# Fitting a minibinder to a DUF302 domain-containing protein

The surface covered by this binder was mostly a sheet of β-strands, edged by loops, on a DUF302 domain-containing protein from an unclassified Alteromonas. It mixed aromatic and aliphatic side chains with polar and charged ones. The 73-residue minibinder met it with strands of its own, a loop and a helix.

Target sequence: MATPTSQDQDTNSRSNGSRIPSHPSTVKCPAVFEQITIVDNAKLCQAFNKNSTAVMVYHSSSSPSELLAVYRAAHPSLHLHPAINDRNFLSSNDKSTRIIISPDSNGSQIDILVTSPQK

Starting binder: LSKSEVKELVRKALKLSKKENGLYEIDGNTVYIHYIGGLPTRAFVLNEKTKEFYILVVDGDNIKVYKEKDIFQ

The two are predicted to dock like this:
């Protein structure tokens, strides 16, 4: 009768520690992730959280240079770094936000990583 | 973290990921793995103690590690 300690599900099932799945599926893309813009033609959005880091990954049919222009205009305080292996890398001064824009054969892949500082 | 320690963290995360994008905690590091078409393409490692960040480009069995501080300057 009582599953004994099924403490209400969440704790008994260790395999479900994070509720944001990593499964690649089409989901509704938000307009903003952690205050960072997501473009209107984004697709295949996935969000992950672990520790103090939140990550959004999405695909866009826009080119990497088009997306770089979007992010520099929307977030002018981010610093653009020299390209690494054809990837554009932007970061905030305090390293709380990192955006990587990579070529993908159908356009671009965008990775947004936001790390909350802990005091 | 040395370059080889960072590669080892990514190899552990690749085994956990089962060919799906995901975030993992391994030995005090947050490790992100990204796949396209069932093949791993990139990874990131954040050391939670030092806040050092590493970018990895994965190309088949070849993994190249870049330290973020080397990129910034």
């Amino acid at each position: 009768m009582a599953t004994p300690t099924s403490q209400d599900q969440d704790t008994n099932s260790r395999s479900n520690g994070s509720r944001i799945p990593s499964h690649p599926s089409t989901v509704k893309c938000p307009a903003v992730f952690e205050q960072i813009t997501i473009v209107d033609n984004a697709k295949l959005c996935q969000a992950f959280n672990k520790n103090s880091t939140a990550v959004m990954v999405y695909h866009s049919s826009s080119s990497p240079s088009e997306l770089l222009a979007v992010y520099r205009a929307a977030h002018p305080s981010l610093h653009l770094h020299p390209a690494i292996n054809d990837r554009n890398f932007l970061s905030s001064n305090d390293k709380s936000t990192r955006i990587i824009i990579s070529p993908d054969s159908n356009g671009s892949q965008i990775d947004i990583l936001v790390t909350s500082p802990q005091k | 973290l040395s370059k080889s320690e960072v590669k080892e963290l990514v190899r552990k995360a690749l085994k956990l990921s089962k060919k799906e994008n995901g975030l993992y905690e391994i030995d005090g590091n947050t490790v992100y793995i990204h796949y396209i078409g069932g093949l791993p393409t990139r990874a990131f490692v954040l050391n939670e103690k030092t806040k050092e960040f590493y970018i990895l480009v994965v190309d088949g069995d070849n993994i190249k590690v870049y330290k973020e501080k080397d990129i910034f300057q």

All structures and binding outcomes here were computed from models, and none was measured. A script chose the substitutions, and each design was built on the reference, meaning the best design so far. The starting binder held that role first, and substitutions were carried forward only when they improved on the reference.

## G22L and F53K

As a variant of the reference, the design with G to L at position 22 and F to K at position 53 was predicted to be a far weaker binder. It could not be placed reliably on the target. Binder G22 had only grazed target F48, while binder F53 had rested against target R98 and L113. A lysine would plausibly be repelled by that arginine, but leucine might also have strained the backbone where glycine had been.

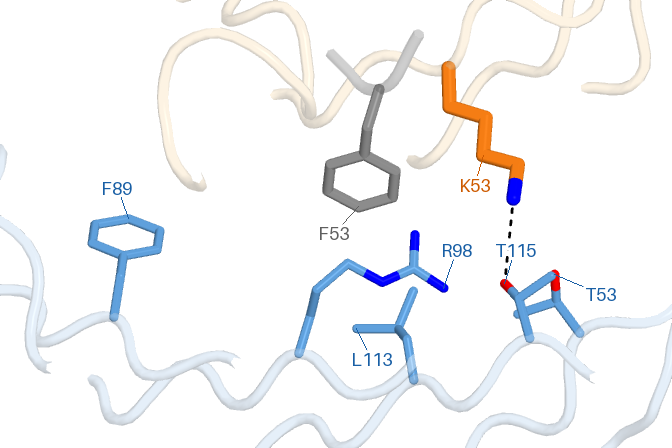
F53K near target F89, R98 and L113, with the old side chain gray, the new one orange and target residues blue. In every panel, a dashed line is a polar contact in that particular model; the text goes by what most predictions agree on, which may be fewer bonds.

## E20Q

Predicted binding after E to Q at position 20 was about the same. This binder loop residue had brushed target P24, and glutamine made no lasting contact. The negative charge apparently contributed little.

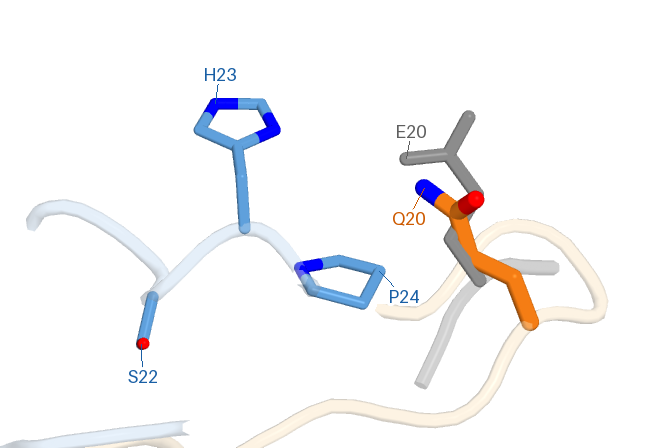
E20Q beside target S22, H23 and P24.

## E20I and F44L

Benchmarked against the reference, the design with E to I at position 20 and F to L at position 44 ranked lower for predicted binding. Binder I20 settled against target P24. Binder F44 had touched target I100, D111 and L113, and the smaller leucine no longer reached D111. The binder's hydrogen bond from T30 to target N51 also disappeared. This design alone could not show which substitution was responsible.

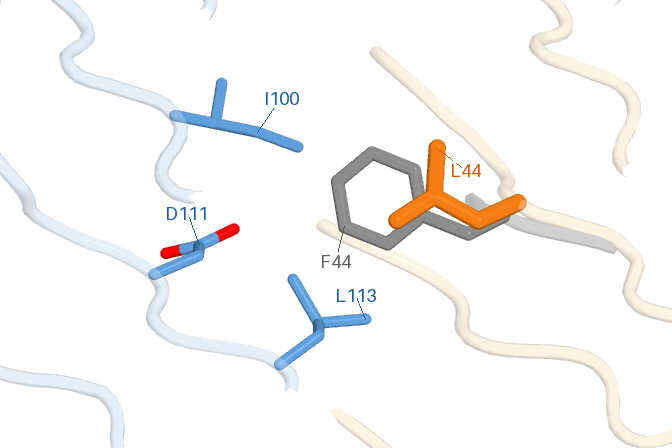
F44L with target I100, D111 and L113.

## E25Q

With E to Q at position 25, predicted affinity stayed close to that of the reference. Binder E25, on the first strand, had lain just within reach of target K50 and N51. Glutamine formed a hydrogen bond to N51, while binder I71 lost touch with target F89.

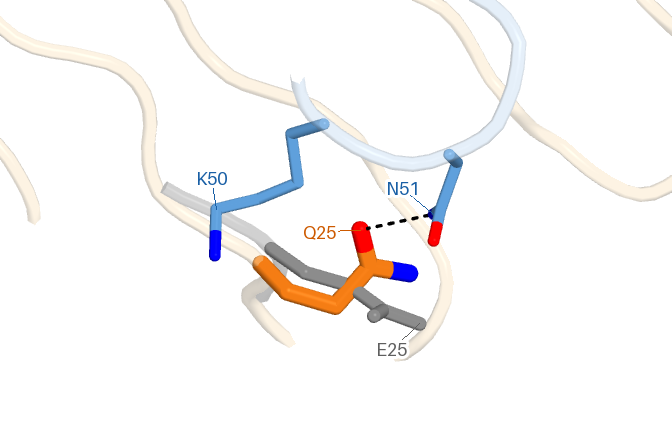
E25Q next to target K50 and N51.

## E25N

For E to N at position 25, the computed verdict was neutral. The shorter amide leaned on target N51 without a hydrogen bond. Binder V57 and E68 lost their packing with target R87 and R98, respectively, at no evident cost.

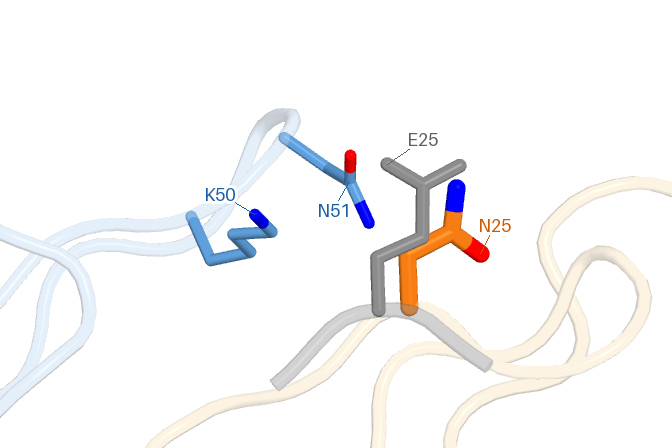
E25N alongside target K50 and N51.

## E25M

The variant with E to M at position 25 was predicted to bind about as well as the reference. Methionine also lay against target N51, and binder V57 again parted from target R87. In this background, the position seemed indifferent to polarity.

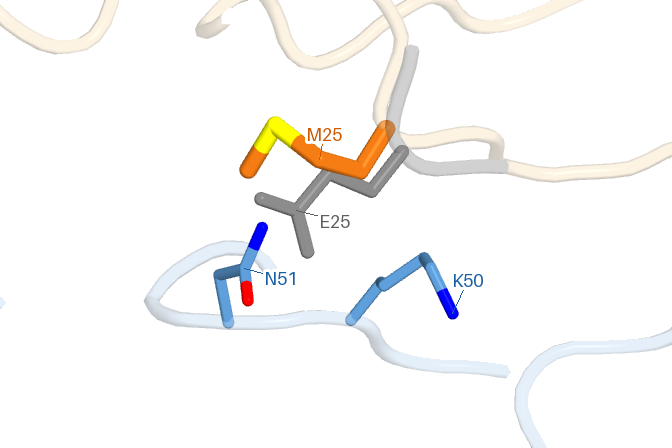
E25M with target K50 and N51.

## E20K and E68R

Binding after E to K at position 20 and E to R at position 68 was predicted to be far weaker, and the model found no dependable arrangement for the complex. Binder E20 had been peripheral, but E68, in the second helix, had touched target F89 and K95 and formed a salt bridge with target R98. Putting a positive charge among those basic residues was the likelier problem, although the substitutions were not separated.

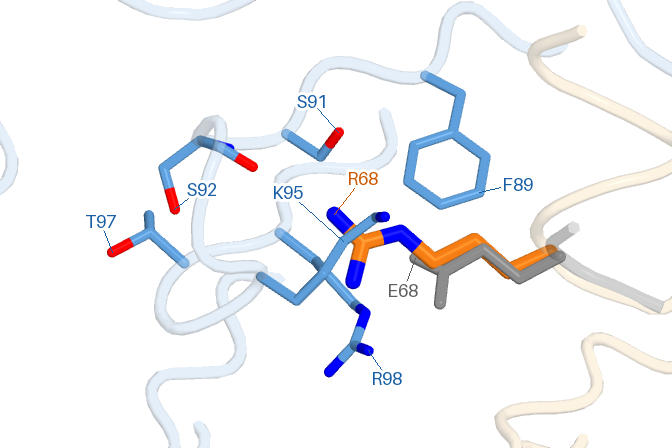
E68R, laid onto the earlier design's pose, near target F89, K95 and R98.

## F72L

Set against the reference, the design with F to L at position 72 ranked far higher for predicted binding. Near the binder's C terminus, F72 had touched target H81. Leucine kept that contact and added target K95, perhaps because a branched side chain fitted against the lysine's hydrocarbon stem better than a flat ring did.

Elsewhere, binder V57 reached target N85, and binder R42 was no longer close to the like-charged target R87. Some packing by binder H34 and E68 was lost. This design became the reference.

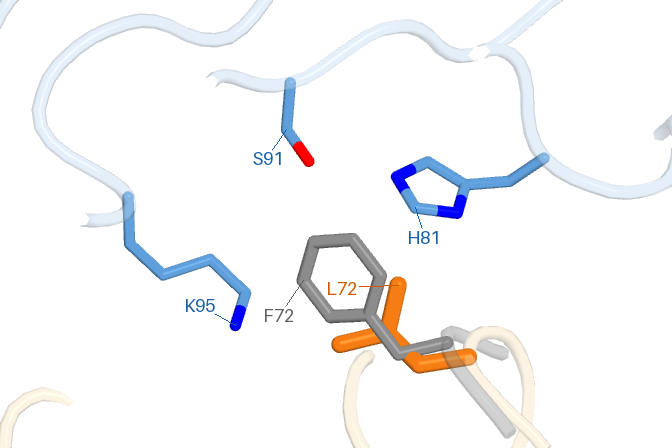
F72L with target H81, S91 and K95.

## I55P

Changing I to P at position 55 brought a steep decline in predicted affinity. From the binder's fourth strand, I55 had nestled against target I84, F89 and I100, and proline held on to none of them. Proline also lacks the backbone NH used in strand pairing, so it may have disturbed the sheet as well as emptying a hydrophobic patch.

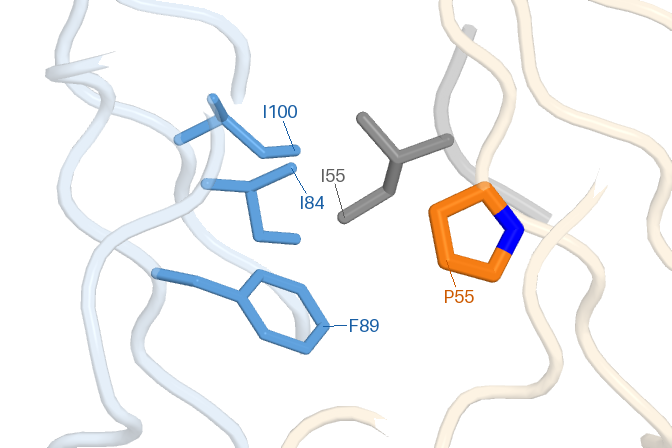
I55P facing target I84, F89 and I100.

## E68V

For E to V at position 68, the computed verdict was a loss. Valine touched target H81, giving up the glutamate's contacts with target F89 and K95 and its salt bridge to target R98. A new salt bridge between binder D70 and target K95 did not make up the difference. The result suggested that the acid at 68 was useful in itself.

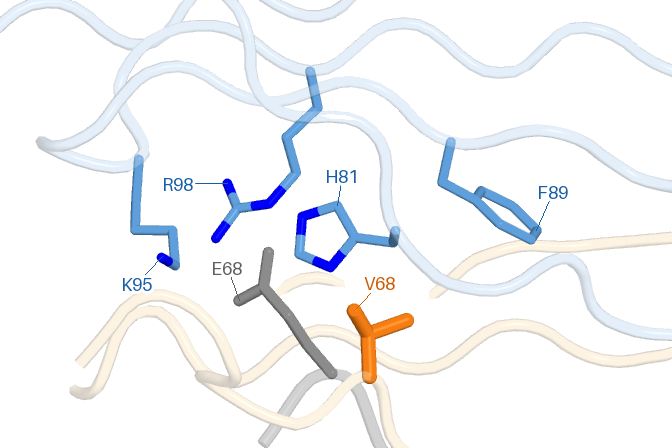
E68V among target H81, F89, K95 and R98.

## E68K and L72A

The variant with E to K at position 68 and L to A at position 72 was expected to be a far weaker binder than the reference. Its placement was too uncertain to read contacts from. Lysine reversed the charge that had paired with target R98, and alanine removed most of the side chain that had met target H81 and K95. Either could have contributed.

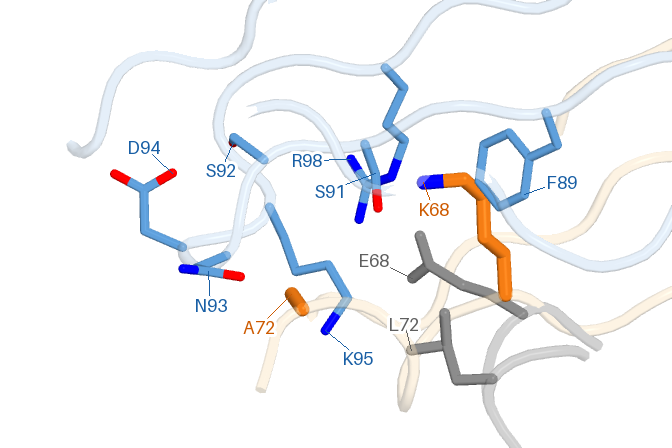
E68K and L72A, laid onto the earlier design's pose, with target F89, K95 and R98.

## I71E

Modelled binding after I to E at position 71 was essentially unchanged. Binder I71 had rested on target I84, whereas glutamate found no regular partner. Binder L72 slipped off target H81, but binder D70 paired with target K95 and binder Y66 reached target N85. These shifts may have offset one another.

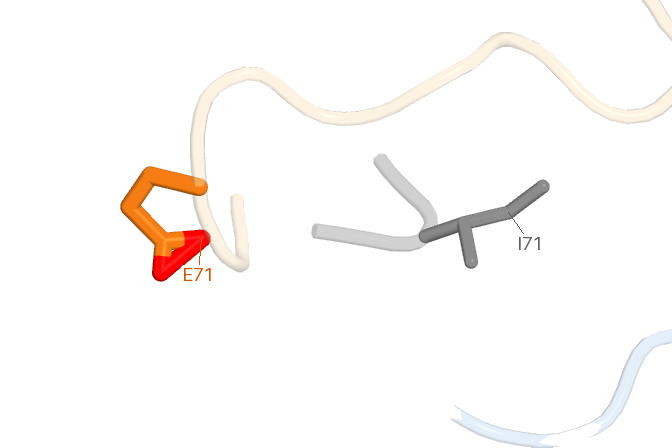
I71E, with the old binder laid onto the new pose and no target residue close enough to draw.

## F53I and I55A

Compared with the reference, the design with F to I at position 53 and I to A at position 55 ranked far lower for predicted binding, and no trustworthy pose emerged. Binder F53 had covered target F89, R98 and L113, next to I55 on target I84, F89 and I100. Both replacements were nonpolar but smaller, so together they probably left this patch underfilled.

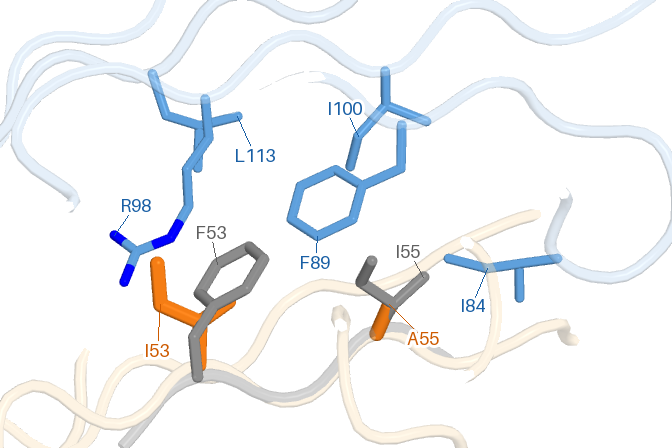
F53I and I55A, laid onto the earlier design's pose, over target I84, F89, R98, I100 and L113.

## F44L

With F to L at position 44 alone, predicted affinity fell far below that of the reference. Leucine kept the contact with target L113 and even added target I100. However, binder F53 lost target L113, and binder I55 lost target I100. The ring may have supported its neighbors, which would also fit the earlier decline with L44, but the contacts did not explain so large a drop.

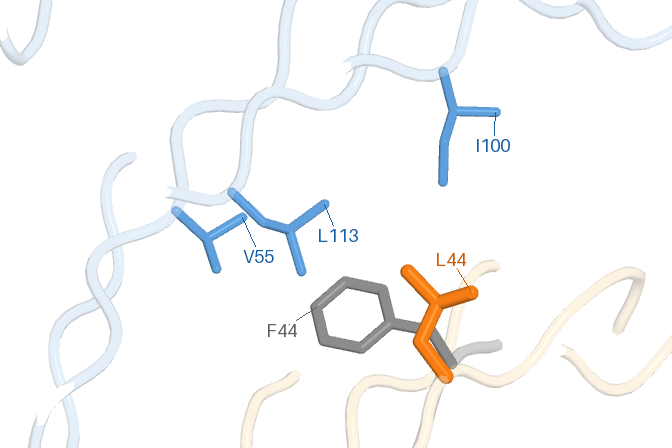
F44L near target V55, I100 and L113.

## K51D

For K to D at position 51, the modelled result was a loss. Binder K51 had only skimmed target S52 and R98, while aspartate gained a salt bridge and a backbone hydrogen bond to R98. Meanwhile, the hydrogen bonds from binder N21 to target Q46 and binder H34 to target Q109 vanished, and binder R42 came near target R87 again. An attractive local pairing seemed to come at the expense of the wider fit.

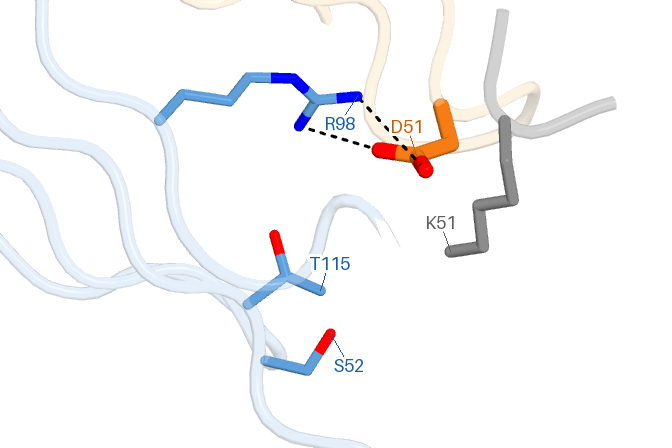
K51D with target S52, R98 and T115.

## E25M in the L72 background

As a variant of the current reference, E to M at position 25 gave a weaker predicted binder. Here binder E25 had formed a hydrogen bond with target N51, which methionine replaced with simple packing. That could explain why the same substitution was neutral earlier, when glutamate had no such bond to lose, although gaining one with glutamine had brought no clear benefit.

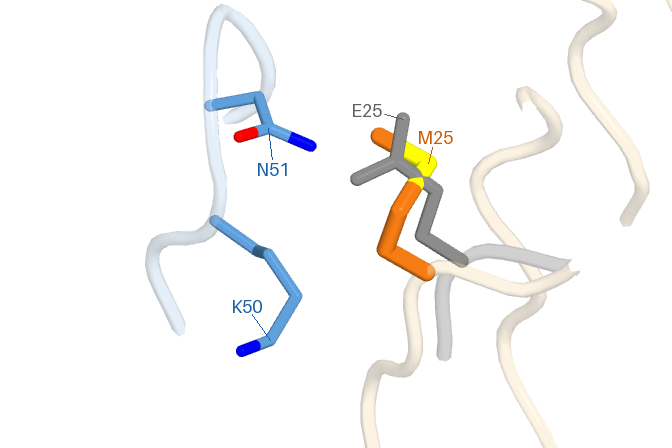
E25M in the L72 background, beside target K50 and N51.

## N21L and L23I

Binding after N to L at position 21 and L to I at position 23 was predicted to be far weaker. Binder L21 touched target P24 and Q46, but could not keep asparagine's hydrogen bond to Q46. Binder L23 had spanned target F48, N49, K50 and V55, whereas isoleucine, which branches closer to the backbone, reached only F48 and K50. Binder Y32 also shifted from target V57 toward target T53 and V55. Neither substitution was tested alone.

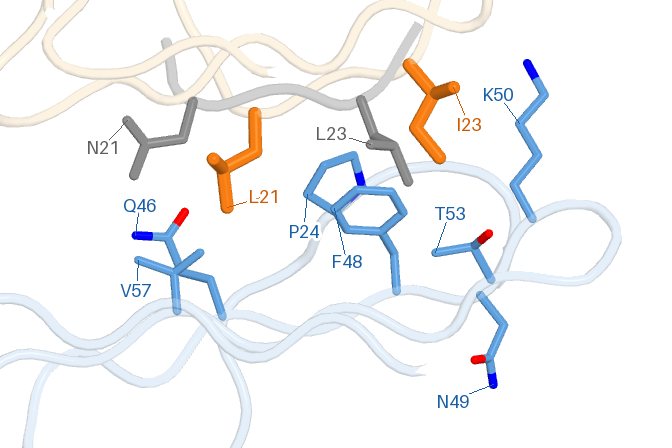
L23I and N21L with target P24, Q46, F48, N49 and K50.

## T30I and R42M

Benchmarked against the reference, the design with T to I at position 30 and R to M at position 42 ranked higher for predicted binding. Binder T30 had no persistent contact in the reference, while isoleucine fitted against target K50, N51 and T53. Methionine gave up the arginine's salt bridge with target D111 and lay against target R87 and F89.

Added nonpolar contact and the removal of a positive charge from the neighborhood of target R87 were both plausible benefits, but the credit could not be divided. Both substitutions were kept.

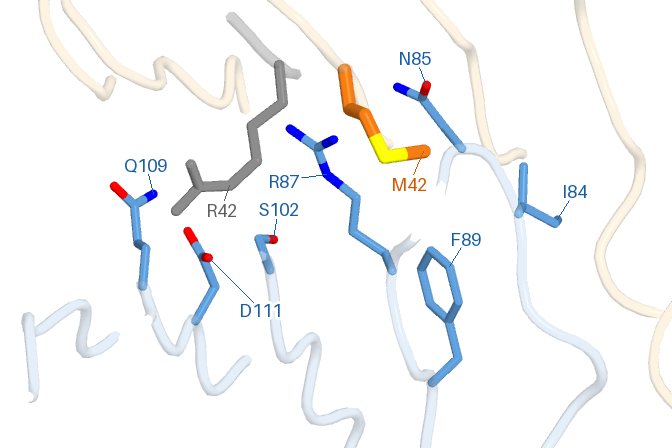
R42M among target R87, F89, Q109 and D111.

## The final design

The best design overall carried F to L at position 72, T to I at position 30 and R to M at position 42. It was predicted to bind far better than the starting binder, with a confidently modelled interface.

Final binder: LSKSEVKELVRKALKLSKKENGLYEIDGNIVYIHYIGGLPTMAFVLNEKTKEFYILVVDGDNIKVYKEKDILQ

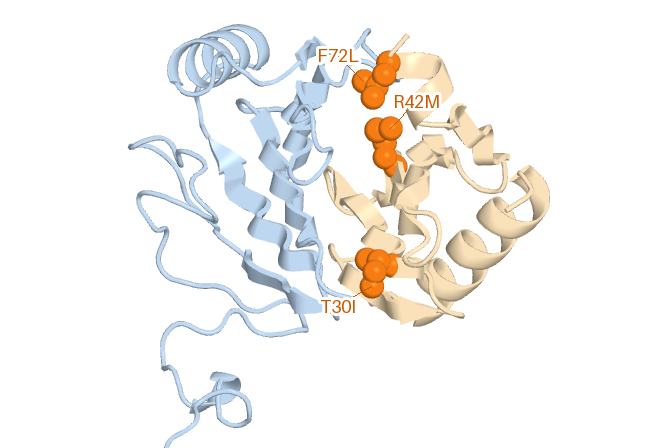
The final complex, with the target pale blue, the binder pale orange and side chains that differ from the start shown as orange spheres.

## What this target wants from a binder

The predictions favored a well-filled hydrophobic center over target I84, F89, I100 and L113, supplied by aromatic F44 and F53 and branched I55 on the binder. They also favored leucine at binder position 72, against target H81 and K95, and an acid at 68 to pair with target R98.

Binder I30 and M42 were favored as a pair, placing nonpolar side chains by target K50 and T53 and by target R87 and F89. Binder N21 and L23, beside target F48, were best left together, as was binder E25 once it bonded to target N51. In the final model, binder Y32 and H34 added hydrogen bonds to target D111. Binder positions 20 and 71 tolerated the polar replacements tried there alone.

The predictions argued against leucine at binder position 44, proline at 55, aspartate at 51 and valine at 68. Designs that shrank 53 and 55 together, or included a positive charge at 53 or 68 facing target R98, were also strongly disfavored. A new salt bridge or hydrogen bond was not enough to improve predicted binding when contacts elsewhere gave way.